Target, a DUF982 domain-containing protein: MMKRDPFDPKDLILESYRIEGITEGECRSIFLDWALSLPDSEDTQGAVAKLLGLYAAENPDHPMTKVLSEAQQAAARPKRRGGWRSRPRDLQ

Starting nanobody, numbered sequentially along the chain: QLQLVESGGGLVQAGGSLRLSCTASGSAYYMGWFRQGPGKEREFVAVISVSDGFTYYVDSVKGRFTISRDNAKNTLYLQMNSLKSEDTAVYYCAAVTLDDGLNSYWGKGTRVTVSS

Structure prediction before any mutation:
């Protein structure tokens, strides 16, 4: 196995872009596998941003780009920014 | 924080069936099952996308295992039929949520032993 980025264990996201004819549903299942495979040192939301940075421009219509973009947008919705118990609100 | 509680594991003879359950304390974005056999790395088994119900399975379980979800009970199931000794593993429920900006959660696992 060649060198891997820590934000893409086992090259799961990379390989999804190489599978001819992959479907959006299959990409969703790979997304779950990928998210659960991330080491504790990696922030999932940050890793999504890095993966979009690597692949989105050359693959704008690919189903995995859609899955990653939807997850990024869903996680960033203003109503529940990640600190619902753990961040001081007066600093936001 | 999402809590995942698995049940339904046990000892079963080859050719038999088991149904695993996983009760979630809150809403999930994706849910699935993974397993870890003796001396092996944890491997993907099946996933369900909560929003549209799409499912996907590892090839070795296709046609034998069925993942499903009861939205009203927030419960994930894995129906395991035609069990083989190679299916012996600790089975883990898993989820990704949208709380706190995409978080991943594991259950504690439930042991399945398939005797020949």

All structures and binding effects described here are computed, not measured.

Is the S104L variant of the starting nanobody likely to gain or lose affinity for the target?

Prediction: It likely loses a great deal. S104 only grazes target A35, L36 and T44, and the leucine cannot be placed reliably, which suggests too little room for it. The starting design remains the current lead.

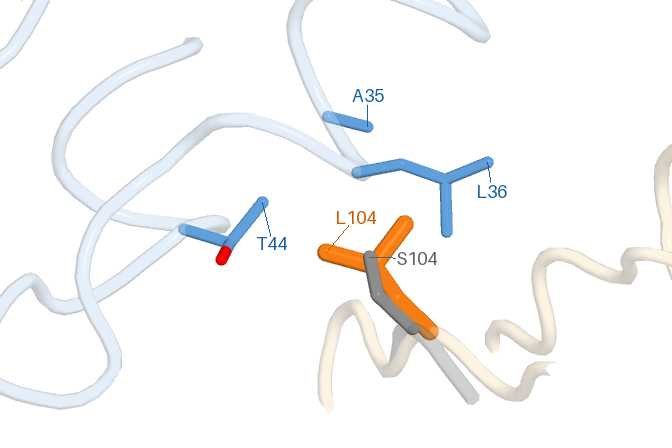
S104L near target A35, L36 and T44, with the old side chain gray, the new one orange and target residues blue. Here and below, any dashes link polar atoms that lie close in one sampled model; only those that persist from model to model count as bonds in the text.

Does N103K leave binding intact?

Prediction: Yes, and modelled binding improves greatly. N103 has no lasting contact with the target, whereas K103 hydrogen-bonds to the backbone of target D40, in a loop. Lysine's extra length probably brings a donor within reach. Binder Y29 also gains a hydrogen bond to the backbone of target A71. This design becomes the current lead.

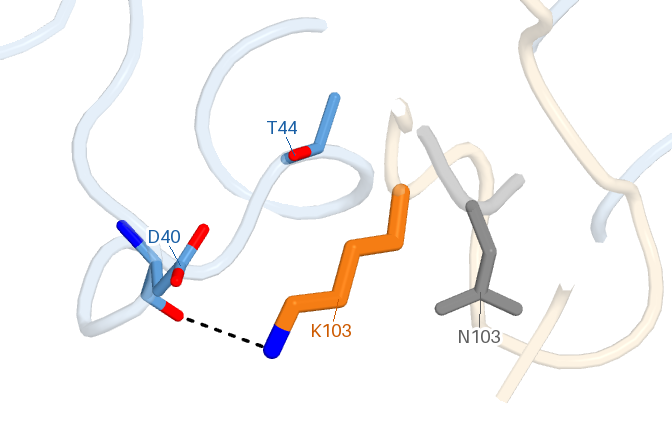
N103K with target D40 and T44.

Could Y56P boost the current lead's affinity?

Prediction: No, it likely reduces binding sharply. Y56 rests against G25, E26 and S29 on a target helix, and proline keeps only the G25 contact. Proline also restricts the backbone and lacks an amide hydrogen, so distortion of the binder may contribute. The edit is dropped.

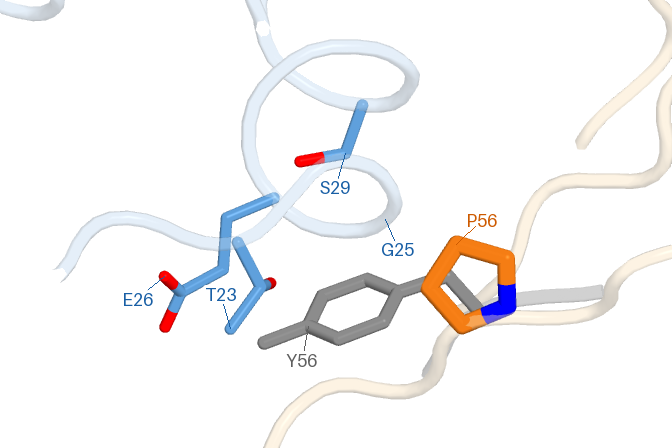
Y56P with target T23, G25, E26 and S29.

What do Y30G and S49N together do to affinity?

Prediction: They reduce it greatly. The Y30 ring lies against target R28 and F31, while glycine merely brushes L32. Binder position 49 trades a hydrogen bond to target R28 for packing against L32, and the hydrogen bonds from binder Y29 and K103 disappear. Losing the ring is a plausible cause, but the two edits are not separated. Neither is kept.

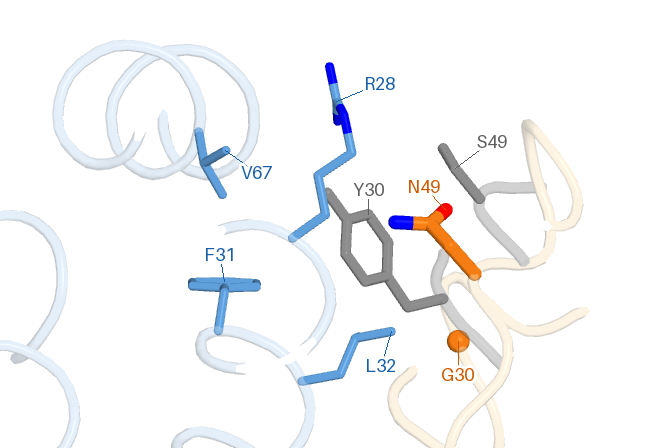
Y30G and S49N with target R28, F31, L32 and V67.

Is the Y56E variant likely to gain or lose affinity?

Prediction: Likely neither; affinity probably holds. Like proline, glutamate keeps the contact with target G25 and gives up E26 and S29. Those two contacts therefore seem dispensable, and proline's penalty more likely comes from its backbone. The current lead is unchanged.

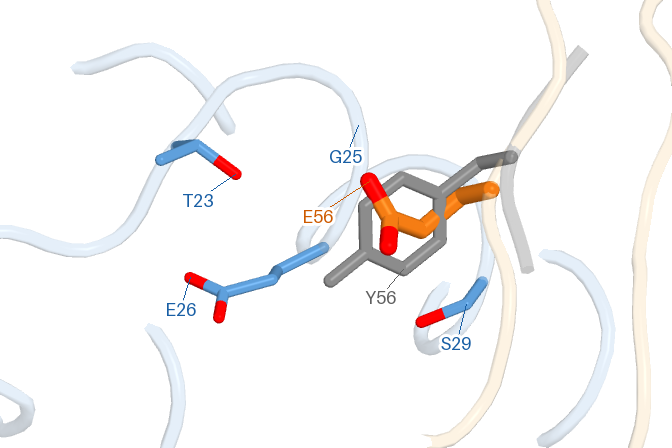
Y56E with target T23, G25, E26 and S29.

Does S104F leave binding intact?

Prediction: No, it severely impairs modelled binding. In the current lead, S104 sits against target A35 and L36 and hydrogen-bonds to the A35 backbone. Phenylalanine, like leucine, finds no well-defined position, again suggesting a space too tight for bulk. The edit is set aside.

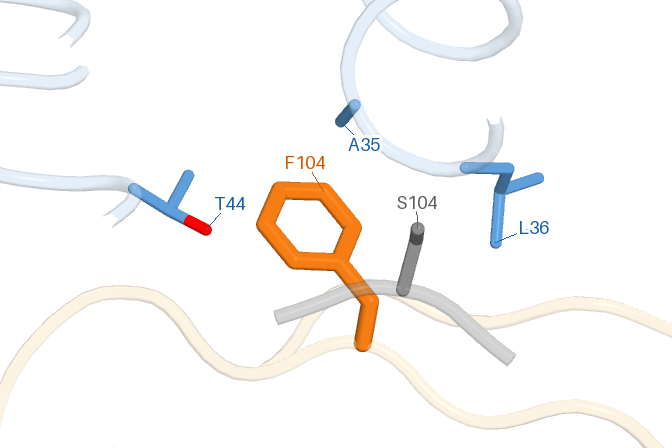
S104F with target A35, L36 and T44.

Could Y29F with S49D strengthen binding?

Prediction: No, the pair likely weakens it. F29 keeps contact with target A71 and A74 and adds F31, but loses tyrosine's hydrogen bond to the A71 backbone. D49 forms a salt bridge with target R28, yet also lies near the negative charge of target E70. The lost bond or the repulsion could be responsible. Neither edit is carried forward.

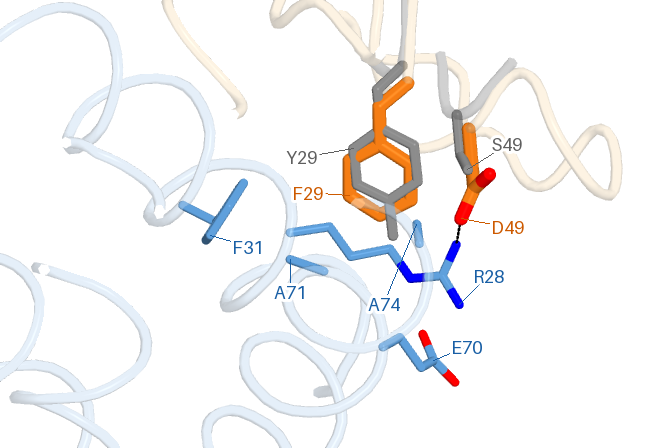
Y29F and S49D with target R28, F31, E70, A71 and A74.

What does D52Y do to affinity?

Prediction: It reduces it. D52 forms a salt bridge with target R28, whereas tyrosine leans against target E70. Binder Y30 gains a hydrogen bond to R28, but the new contacts apparently do not make up for replacing a small, charge-paired residue with a large ring. The current lead keeps D52.

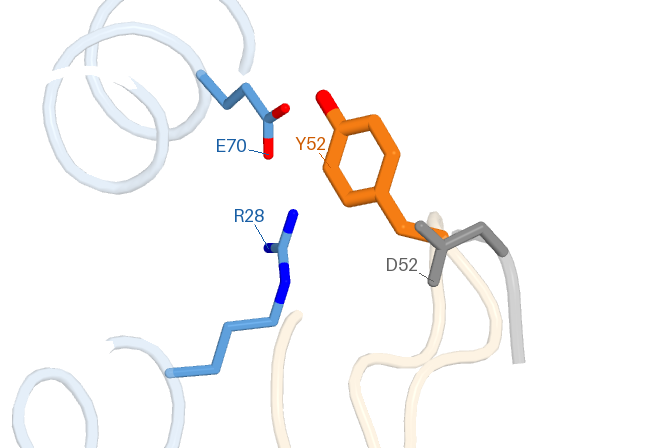
D52Y with target R28 and E70.

Is the L102F variant likely to gain or lose affinity?

Prediction: It likely loses a great deal. L102 nestles among the target's helical residues T44, A71 and A75. Phenylalanine touches these plus Q45 and V48, but binder K103 loses its bond to target D40, and binder S104 its packing against target A35. The larger ring may displace its neighbours, so touching more of the target need not mean a better fit. Leucine stays.

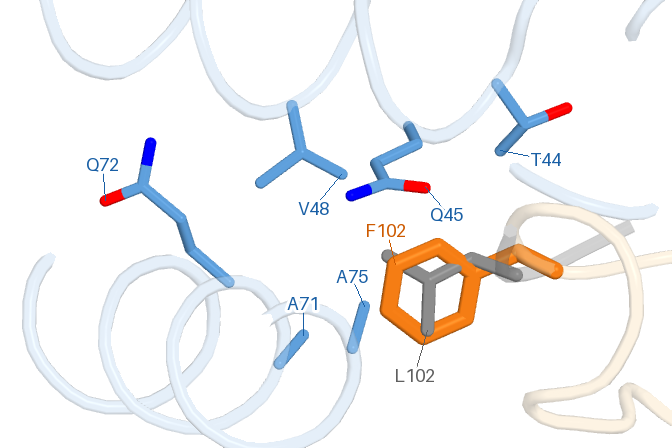
L102F with target T44, Q45, V48, A71, Q72 and A75.

Do Y56T and D99K together leave binding intact?

Prediction: No, expected binding falls steeply. T56 keeps contact with target G25 and hydrogen-bonds to its backbone, but leaves E26 and S29. D99 lightly touches target K79, while K99 makes no stable contact. Repulsion between the lysines or a poor fit of the branched threonine could explain the loss, and this design cannot tell them apart. Both edits are dropped.

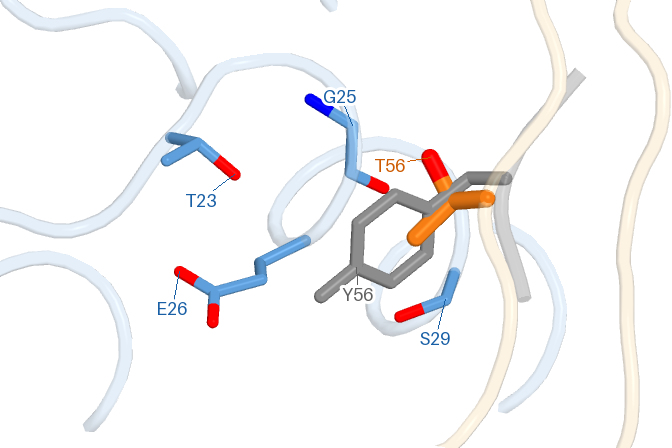
Y56T with target T23, G25, E26 and S29.

Could S104G boost affinity?

Prediction: Yes, it likely does. Glycine gives up serine's hydrogen bond to the backbone of target A35 and only skims A35 and L36, so the contacts do not explain the gain. Given the results with leucine and phenylalanine, it may relieve crowding or allow a more comfortable backbone shape. S104G joins N103K in the current lead.

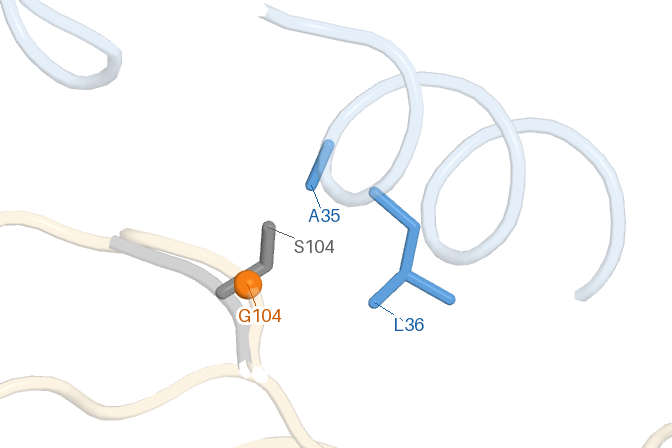
S104G with target A35 and L36.

What do F54M and D99N together do to affinity?

Prediction: They leave it about the same. Methionine preserves the packing of F54 against target R28 but not G25, and N99 loses the faint contact with target K79. Unless the edits offset each other, neither the ring at 54 nor the charge at 99 seems essential. The current lead stands.

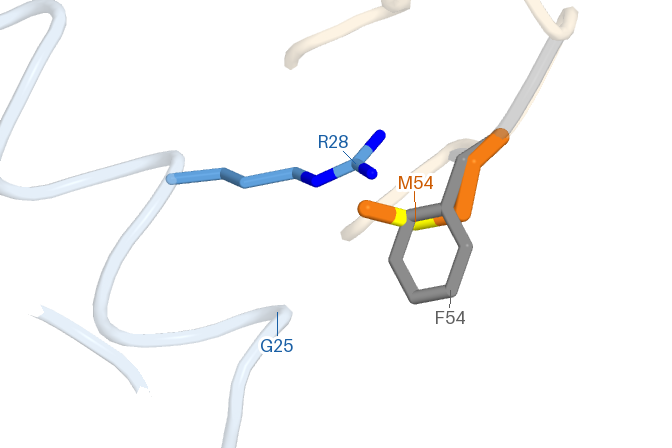
F54M with target G25 and R28.

Is the Y30Q variant likely to gain or lose affinity?

Prediction: It likely loses heavily. Y30 presses against target R28, F31 and L32, all of which glutamine scarcely reaches. The salt bridge from binder D52 to target R28 also goes. A flexible polar side chain appears to be a poor substitute for a broad ring on this partly hydrophobic patch. The edit is not kept.

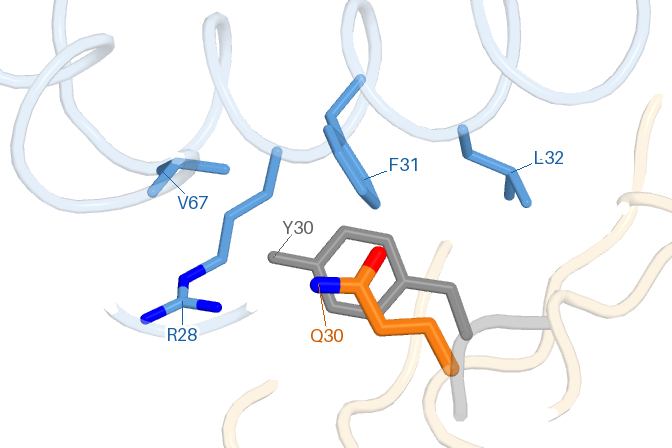
Y30Q with target R28, F31, L32 and V67.

Does Y30E leave binding intact?

Prediction: No, it impairs modelled binding. Glutamate stays against target R28 but abandons F31 and L32, and binder S49 and D52 lose their polar links to R28. Attraction to the arginine may make the loss milder than with glutamine, although no salt bridge appears. Tyrosine stays.

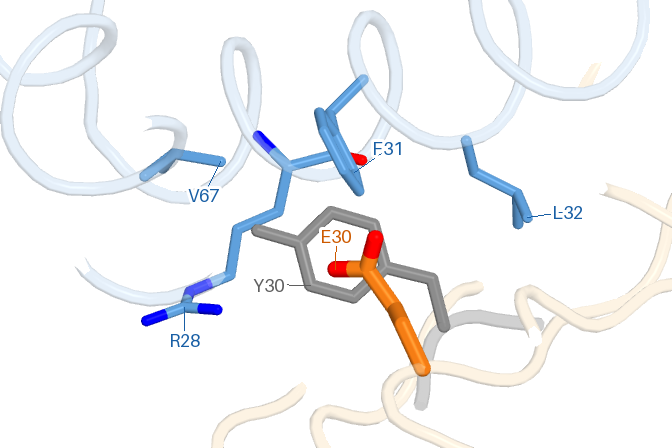
Y30E with target R28, F31, L32 and V67.

Could D99E strengthen binding?

Prediction: No, binding likely stays level. The longer acid settles against target K79, which aspartate only brushes. This lysine lies in a loop, where mobility and exposure to water may make closer contact worth little. The current lead keeps D99.

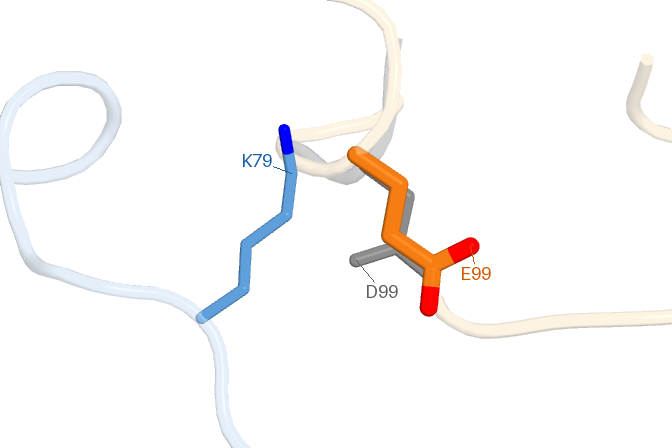
D99E with target K79.

What do S49L and T97S together do to affinity?

Prediction: They raise it. L49 has only a glancing contact with target R28 in place of serine's hydrogen bond, and position 97 has no persistent target contact before or after. Binder Y30 gains a hydrogen bond to R28 but leaves target L32, while binder D52 loses its salt bridge and binder L98 its contact with target A75. These changes do not clearly explain the gain, and neither edit can be credited alone. Both enter the current lead.

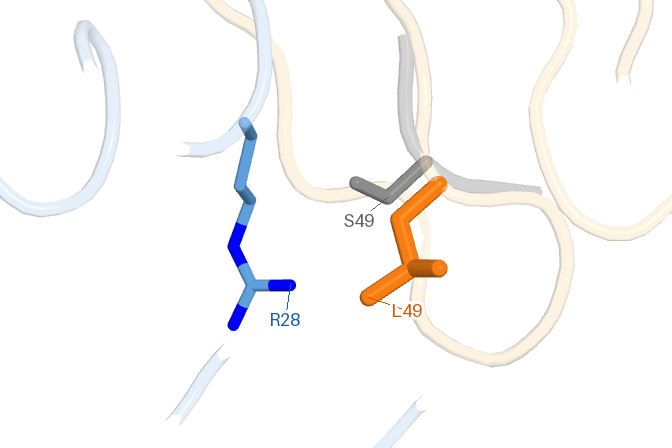
S49L with target R28.

The best design overall carries S49L, T97S, N103K and S104G. It is predicted to bind far better than the start, with a confidently modelled interface.

Its sequence: QLQLVESGGGLVQAGGSLRLSCTASGSAYYMGWFRQGPGKEREFVAVILVSDGFTYYVDSVKGRFTISRDNAKNTLYLQMNSLKSEDTAVYYCAAVSLDDGLKGYWGKGTRVTVSS

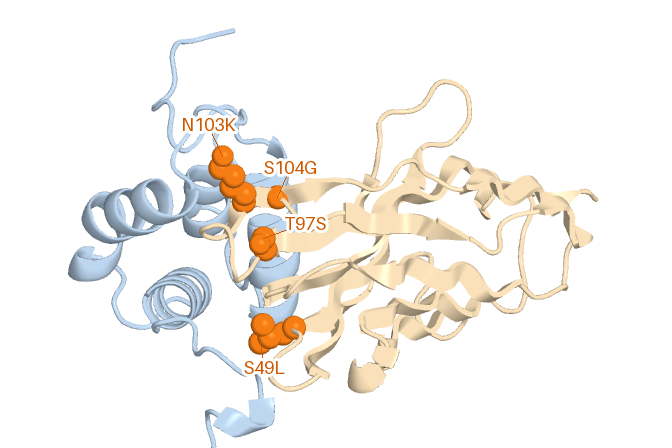
The whole final complex, with the target pale blue, the binder pale orange and side chains that differ from the start as orange spheres.

Against this target, the predictions favor close packing on its helices, supported by hydrogen bonds to its backbone. The clearest preferences fall on three consecutive binder positions: leucine at 102 among target T44, A71 and A75, lysine at 103 to reach the backbone of target D40, and glycine at 104 beside target A35 and L36. They also favor tyrosine at 30, against target R28 and F31. Tyrosine at 29, bonding to the backbone of target E70 and A71, and the combination of L49 with S97 are supported only by paired edits. Binder F34, V47, A94, V96 and W106 cover the hydrophobic target residues L32 and L36, though no alternatives are tested there.

Binder positions 54, 56 and 99 appear more forgiving, accepting Y56E, D99E, or F54M with D99N. The predictions disfavor bulky side chains at 104, phenylalanine at 102, loss of the ring at 30, proline at 56 and tyrosine at 52. More tentatively, they argue against placing like charges near target E70 or K79.